User: I have a nanobody designed against a bacterial metallopeptidase family protein. How does it sit on the target?

Target sequence: METIEFEKLAARAMRRLPRWFRERLDNVVVTVRPAPTRAQAARFGRGLLGLYEGVPLLDRGAFYSGAMPDKITLFKSNIEAGCADAGEVEAKVRHTLMHEIAHHFGMSDEELLEKGLY

Starting nanobody: EVQLLESGGGLVQPGGSLRLSCAASGFNIEISFMSWVRQAPGKGPEWVSGITWGEGRTYYADSVKGRFTISRDNSKNTLYLQMNSLRAEDTAVYYCARADIEGGEPVIEYRGQGTLVTVSS

The two are predicted to dock like this:
């Protein structure tokens, strides 16, 4: 799909996240890129769906900068791969965002599964 | 095609107010890190303010905190900067921008042509 259409689906997915996740996105820039860079693919795999970059919340208290937001990158081509329609794309965006947020803020994949969030 | 079109600049007295607008097209401002950047005569660009997705968190340079307010209307794909208690040092060309974050610093991806704000007696 066109990038602007993907961005609309991503915005909708973000608005529909559970409160715990939405609150943690207030201080995050979400960026859409076609694919991972060569360096990102070498480090995290060519199929990388999303990537969180920033200082964990637990570390922030000692060095309050008040500076800039963190970043989540969504890798559009990898997210769209194997999706049959826009609804599947939106769901995959939602799950990617939840995964990146949960891992950054210290929630394991097991905790996500137990809470029915994964 | 990405387009950013600023308006609302002009001549204002010290202590006065102005409201800048930026009409965006070709991308969705709701999920974007939208920013205002200014460039005073003979100086380099200075990041002024930013706003994250949705009705998200706002960010301000120390030089404008408490005087400037960034906002947006996602339904109109439009960004705003309310500038109050203007000072001579606020004189600059103001640019609407879509920014990214690299190494914790704003990096401008796109900007408009700018709108001139002159604060003078």

Expert: With each chain numbered sequentially, not by an antibody scheme, CDR1 lies along the target helix bearing E7, A11, M14 and R15. CDR2 meets target L25, D26 and N27. CDR3 pairs acidic side chains with target R33 and K71, and joins framework W47 against the target's M68 and P69 loop. All structures and binding effects here are computed predictions, not measurements.

User: The first round is W53L. Binder W53 rests against target M14, R15 and L25 and hydrogen-bonds to the L25 backbone. Is this an improvement or a regression?

Expert: A large predicted regression, so the starting design remains the current lead. The variant cannot be placed reliably, leaving its contacts unknown. Leucine is probably too small to span that patch, and its side chain cannot donate a hydrogen bond.

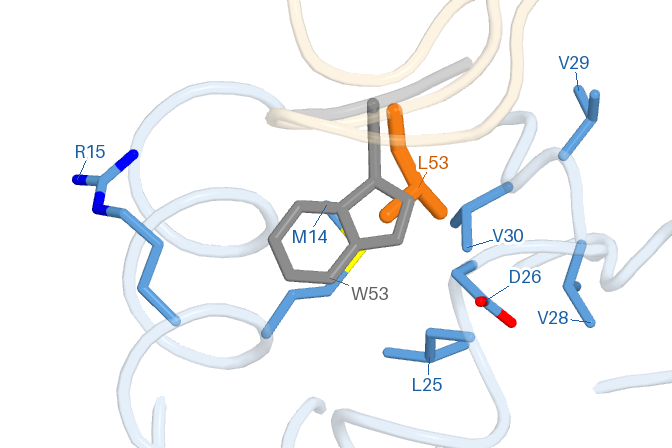
W53L near target M14, R15 and L25, with the old side chain gray, the new one orange and target residues blue. The close-ups each come from a single predicted structure, whose polar contacts are dashed; the description keeps to bonds found in a majority of the models.

User: Binder F27 in CDR1 only grazes target I4 and E7. Before I order F27Y, does it hurt binding?

Expert: No, it is predicted to be essentially neutral, and F27 stays. Y27 finds no lasting contact, so its hydroxyl seems to add little. Elsewhere, binder D100 gains packing against target T31, while binder N28 loses its backbone hydrogen bond to target E7.

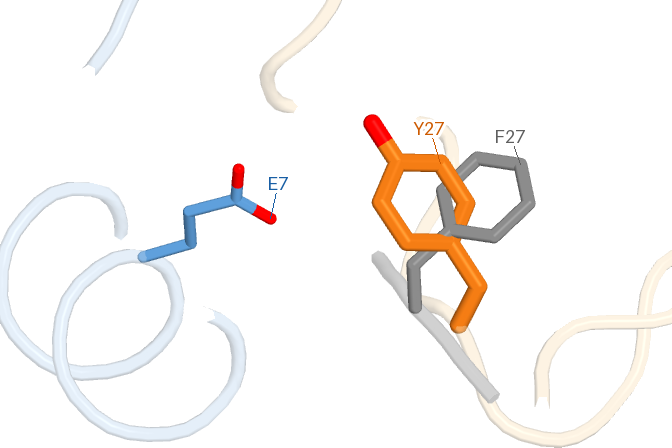
F27Y near target E7, with the old binder laid onto the new pose.

User: Binder Y59 in CDR2 hydrogen-bonds to target N27 and leans on P69. Would Y59W be an upgrade?

Expert: No, more of a wash in the predictions, so Y59 stays. W59 holds no steady contact, binder W47 leaves target M68, and binder E102 loses its salt bridge to target K71. A new bridge from binder R57 to target D26 may compensate.

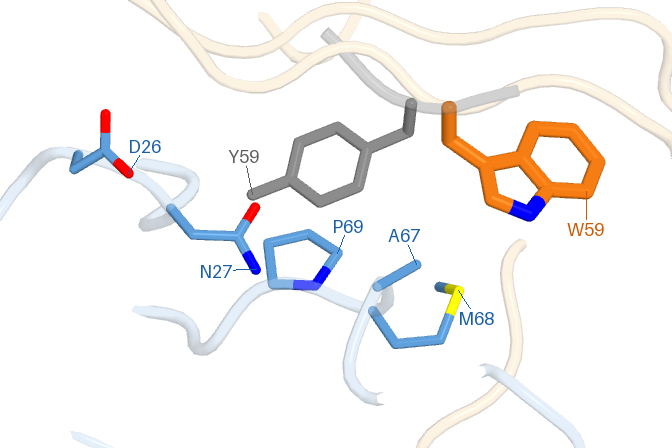
Y59W beside target N27, M68 and P69.

User: Binder T52 in CDR2 hydrogen-bonds to the target's D26 backbone and touches P69. How does T52I bind compared with the current lead?

Expert: It is predicted to bind more tightly, and T52I is carried forward. I52 packs against target N27, and binder R57 gains a salt bridge to target D26. Binder F33, W53 and I101 lose packing on target P69, R15 and M68, respectively. The larger, nonpolar side chain may seat CDR2 well enough to outweigh these losses and the missing hydrogen bond.

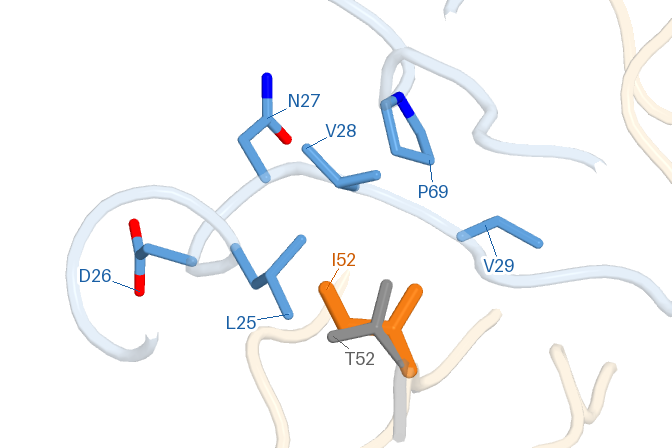
T52I among target D26, N27, V28 and P69.

User: Binder N28 in CDR1 now just brushes target E7 and K8. Is N28D an improvement or a regression?

Expert: Neither; it is predicted to perform on par and is not kept. D28 skims target I4, E7, K8 and A11, and binder I101 regains target M68. The added charge forms no salt bridge, which may be why it matters little.

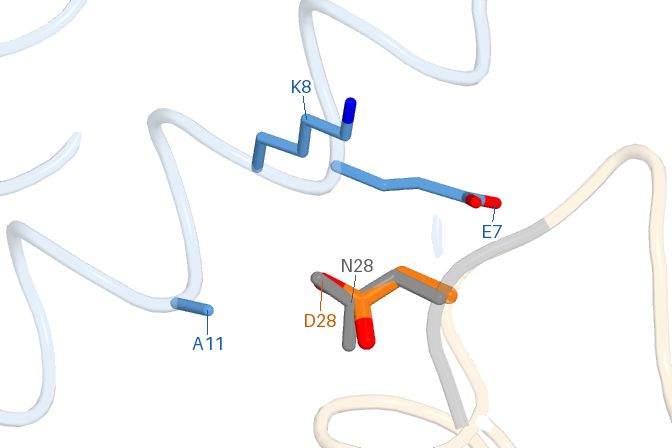
N28D near target E7, K8 and A11.

User: Binder G103 in CDR3 lies just within reach of target V55. Does G103L hurt binding?

Expert: No, the computed effect is essentially neutral, and G103 stays. Leucine makes no consistent target contact, so its hydrophobic surface apparently goes unused.

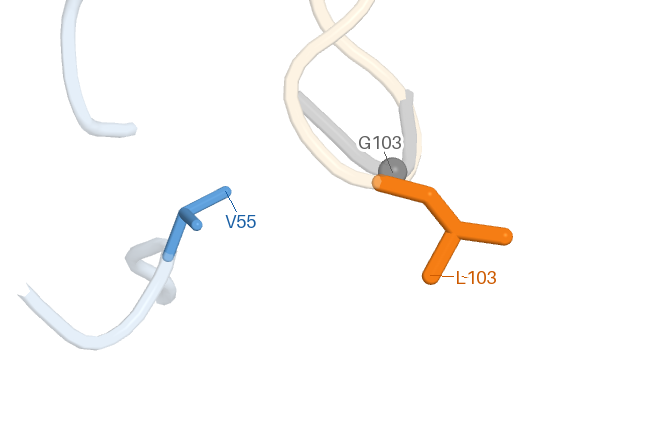
G103L near target V55.

User: Binder I31 in CDR1 nestles against target E7, A10, M14 and V30. Suppose someone swaps in I31T. Is that an upgrade?

Expert: No, a predicted downgrade, so I31 remains. T31 of the binder touches target A11 and M14 but gives up E7, A10 and V30. A shorter, more polar side chain probably fills this largely hydrophobic space between helix and strand less well.

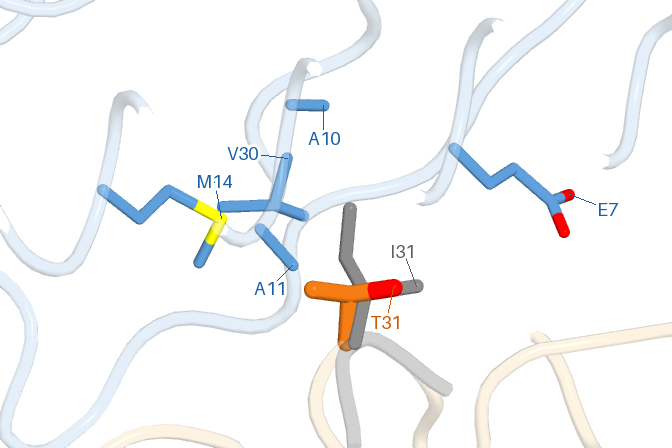
I31T among target E7, A10, A11, M14 and V30.

User: Binder I101 in CDR3 sits against target P69 and makes a backbone hydrogen bond to K71. Describe how I101V compares.

Expert: It is expected to bind much as the current lead does, and is not adopted. Valine preserves both interactions, suggesting that isoleucine's extra carbon contributes little.

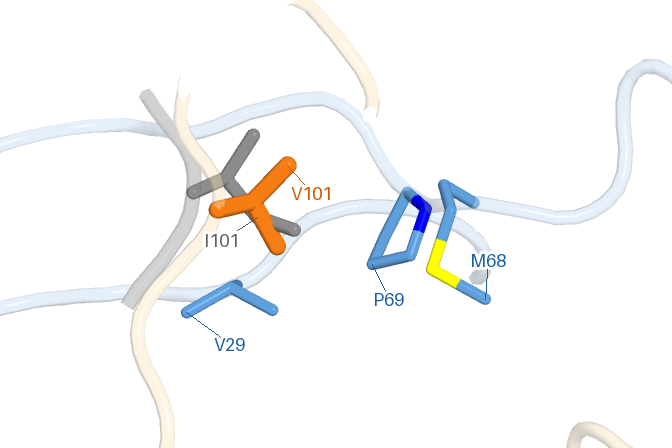
I101V beside target V29, M68 and P69.

User: Binder D100 in CDR3 forms salt bridges with target R33 and K71. Is D100Y an improvement or a regression?

Expert: A predicted regression, so D100 stays. Y100 merely grazes target T31, although binder I101 picks up target M68. The likely cost is the lost charge pairing, which a neutral ring cannot supply to this basic patch.

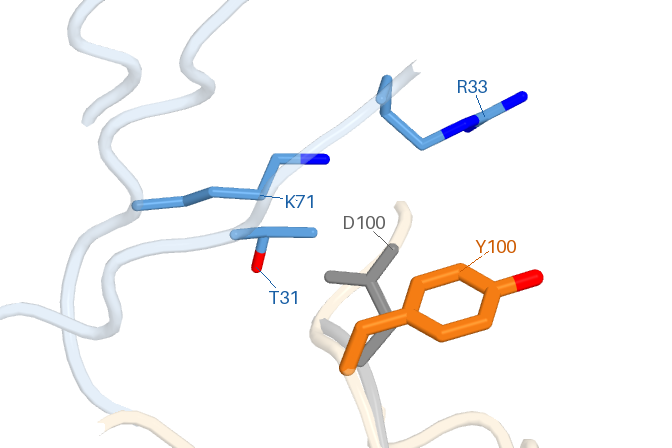
D100Y near target T31, R33 and K71.

User: Binder E30 in CDR1 touches target A11 and forms a salt bridge with R15. Would ordering E30Y cost me binding?

Expert: No, it is modelled as essentially neutral, and E30 is retained. Y30 lies against target A11 and R15, so ring packing plausibly makes up for the salt bridge.

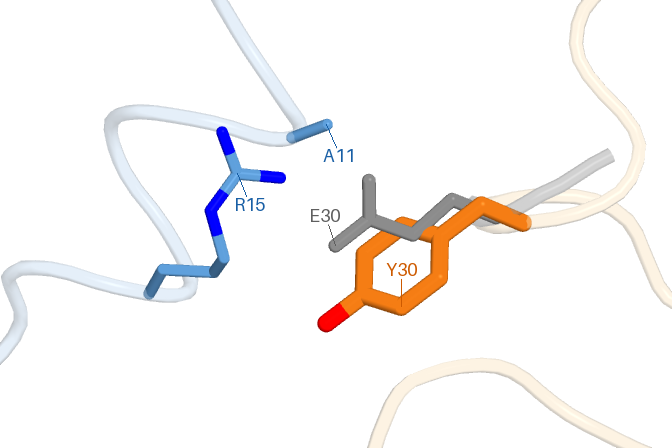
E30Y beside target A11 and R15.

User: Binder G104 in CDR3 lightly contacts target V55 and M68. Would G104A be an upgrade?

Expert: No, a computed downgrade, and glycine stays. A104 still brushes target M68, and the contacts do not explain the drop. The loop may need a backbone shape that glycine adopts more easily.

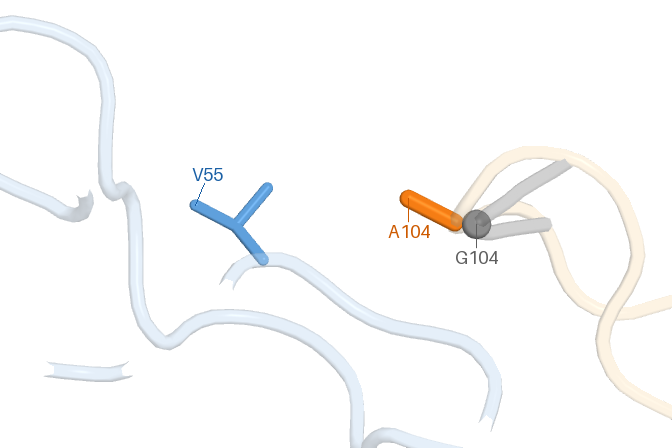
G104A near target V55.

User: Binder E55 in CDR2 has no stable target contact. How does E55S compare with the current lead?

Expert: It is predicted to bind more tightly, so E55S joins T52I. S55 rests against target D26 and hydrogen-bonds to its backbone. A small, neutral side chain can probably approach this acidic residue where glutamate is repelled. Binder N28, F33 and I52 also gain packing on target E7, P69 and V28, respectively, while binder W53 loses its packing on target M14 and L25.

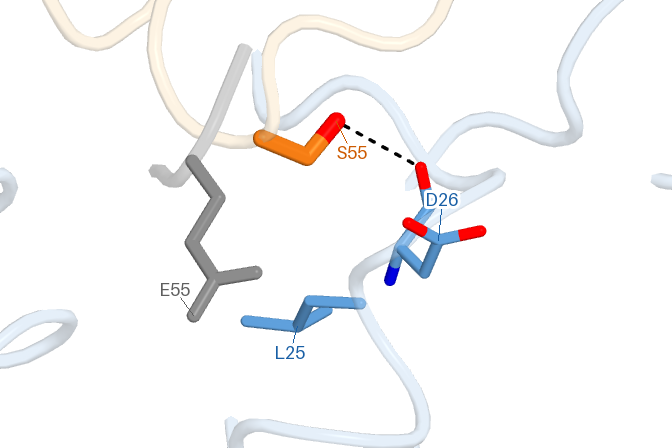
E55S beside target L25 and D26.

User: Binder R57 in CDR2 lies along target D26 and N27, with a salt bridge to D26. Is R57K an improvement or a regression?

Expert: Neither; predicted binding is on par, and R57 stays. Lysine reproduces the packing and the salt bridge, so either long, positive side chain seems adequate.

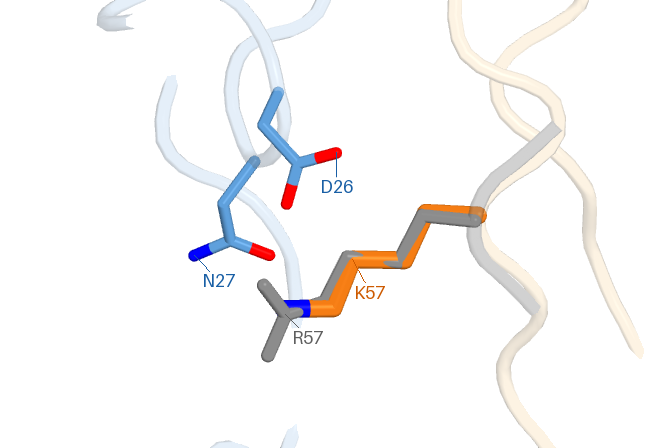
R57K beside target D26 and N27.

User: In the current lead, binder N28 packs against target E7 and makes a backbone hydrogen bond to it. Does N28L hurt?

Expert: Yes, predicted binding suffers, and the mutation is dropped. L28 contacts target E7 and K8, but the hydrogen bond disappears. Binder I52 also loses target V28, while binder W53 regains target M14. Since aspartate is tolerated in an earlier round, this spot may prefer a small polar residue, with leucine nudging the backbone out of place.

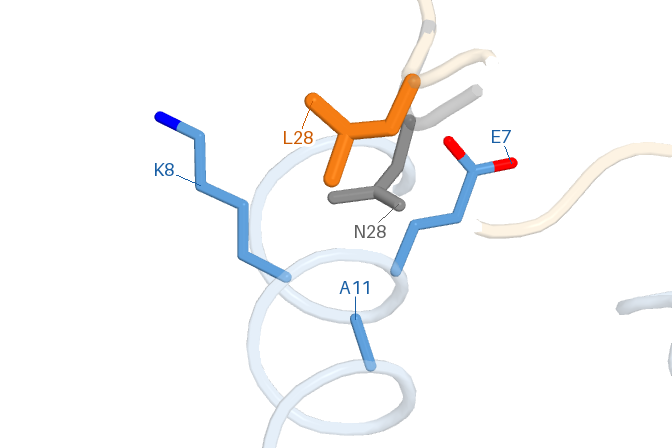
N28L near target E7, K8 and A11.

User: Binder I101 still has its packing on target P69 and its backbone hydrogen bond to K71. Would swapping in I101W be an upgrade?

Expert: No, a large predicted downgrade, so I101 stays. W101 keeps that bond, adds another to the target's P69 backbone, and presses against P69, D70 and K71. However, binder Y59 and P106 lose target M68, and binder I52 loses target V28, though binder W53 recovers target M14. Given that valine is tolerated, the bulky ring probably makes its own contacts by displacing other parts of the interface.

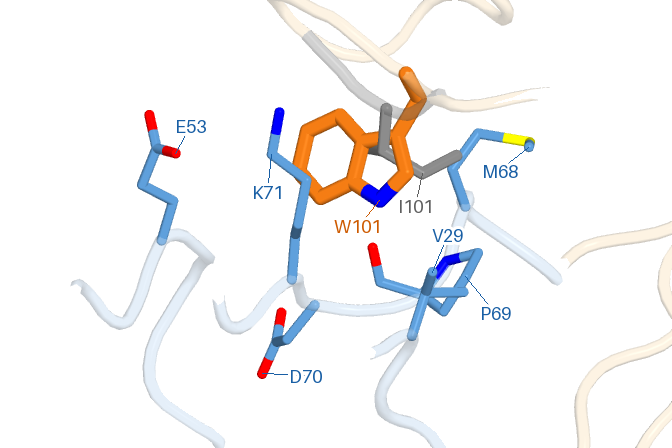
I101W among target M68, P69, D70 and K71.

User: Binder G54 in CDR2 makes no persistent target contact. Describe how G54F binds by comparison.

Expert: It is predicted to bind more tightly and becomes the current lead. F54 covers target M14, R15 and L25, and binder I31 gains contact with target T31. The ring likely buries the mostly nonpolar patch that binder W53 occupies in the starting design but no longer packs against.

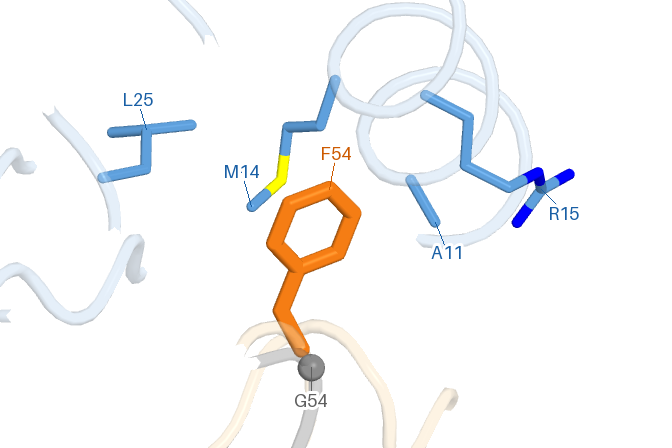
G54F beside target A11, M14, R15 and L25.

User: Which design comes out best overall?

Expert: The one carrying T52I, G54F and E55S, all in CDR2. It is predicted to bind far better than the start, and its interface is modelled with confidence.

Final nanobody: EVQLLESGGGLVQPGGSLRLSCAASGFNIEISFMSWVRQAPGKGPEWVSGIIWFSGRTYYADSVKGRFTISRDNSKNTLYLQMNSLRAEDTAVYYCARADIEGGEPVIEYRGQGTLVTVSS

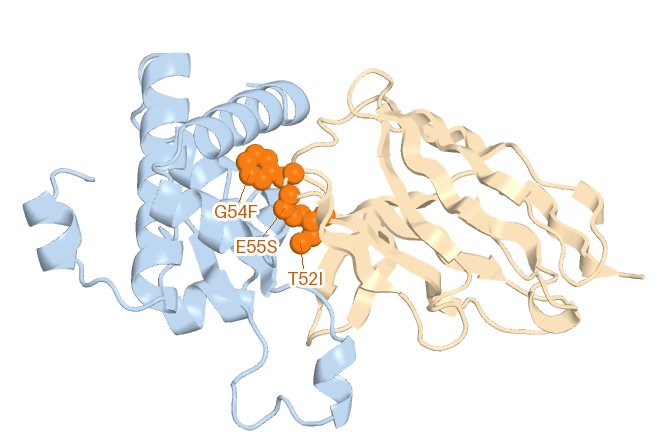
The final complex, with the target pale blue, the binder pale orange and the side chains changed by T52I, G54F and E55S as orange spheres.

User: What does this target want from a binder?

Expert: The predictions favor an aromatic ring over target M14, R15 and L25, supplied first by binder W53 and finally by F54. Around target D26 to V28, they favor a nonpolar side chain at binder position 52, a small hydrogen-bonding one at 55 and a positive one at 57. Hydrophobic binder I31 suits the space beside the helix, and acidic binder D100 suits target R33 and K71, supported by binder E102 and E109. The target's M68 and P69 loop takes a modest aliphatic residue at binder position 101, alongside binder F33, W47, Y59 and P106.

In the binder, the predictions argue against shrinking the aromatic residue that covers the target's M14 patch, making 31 smaller and polar, removing the charge at 100, crowding 101, putting leucine at 28 or replacing G104 with even alanine. Extra bulk at 27 or 103, where it finds no steady partner, brings no expected gain.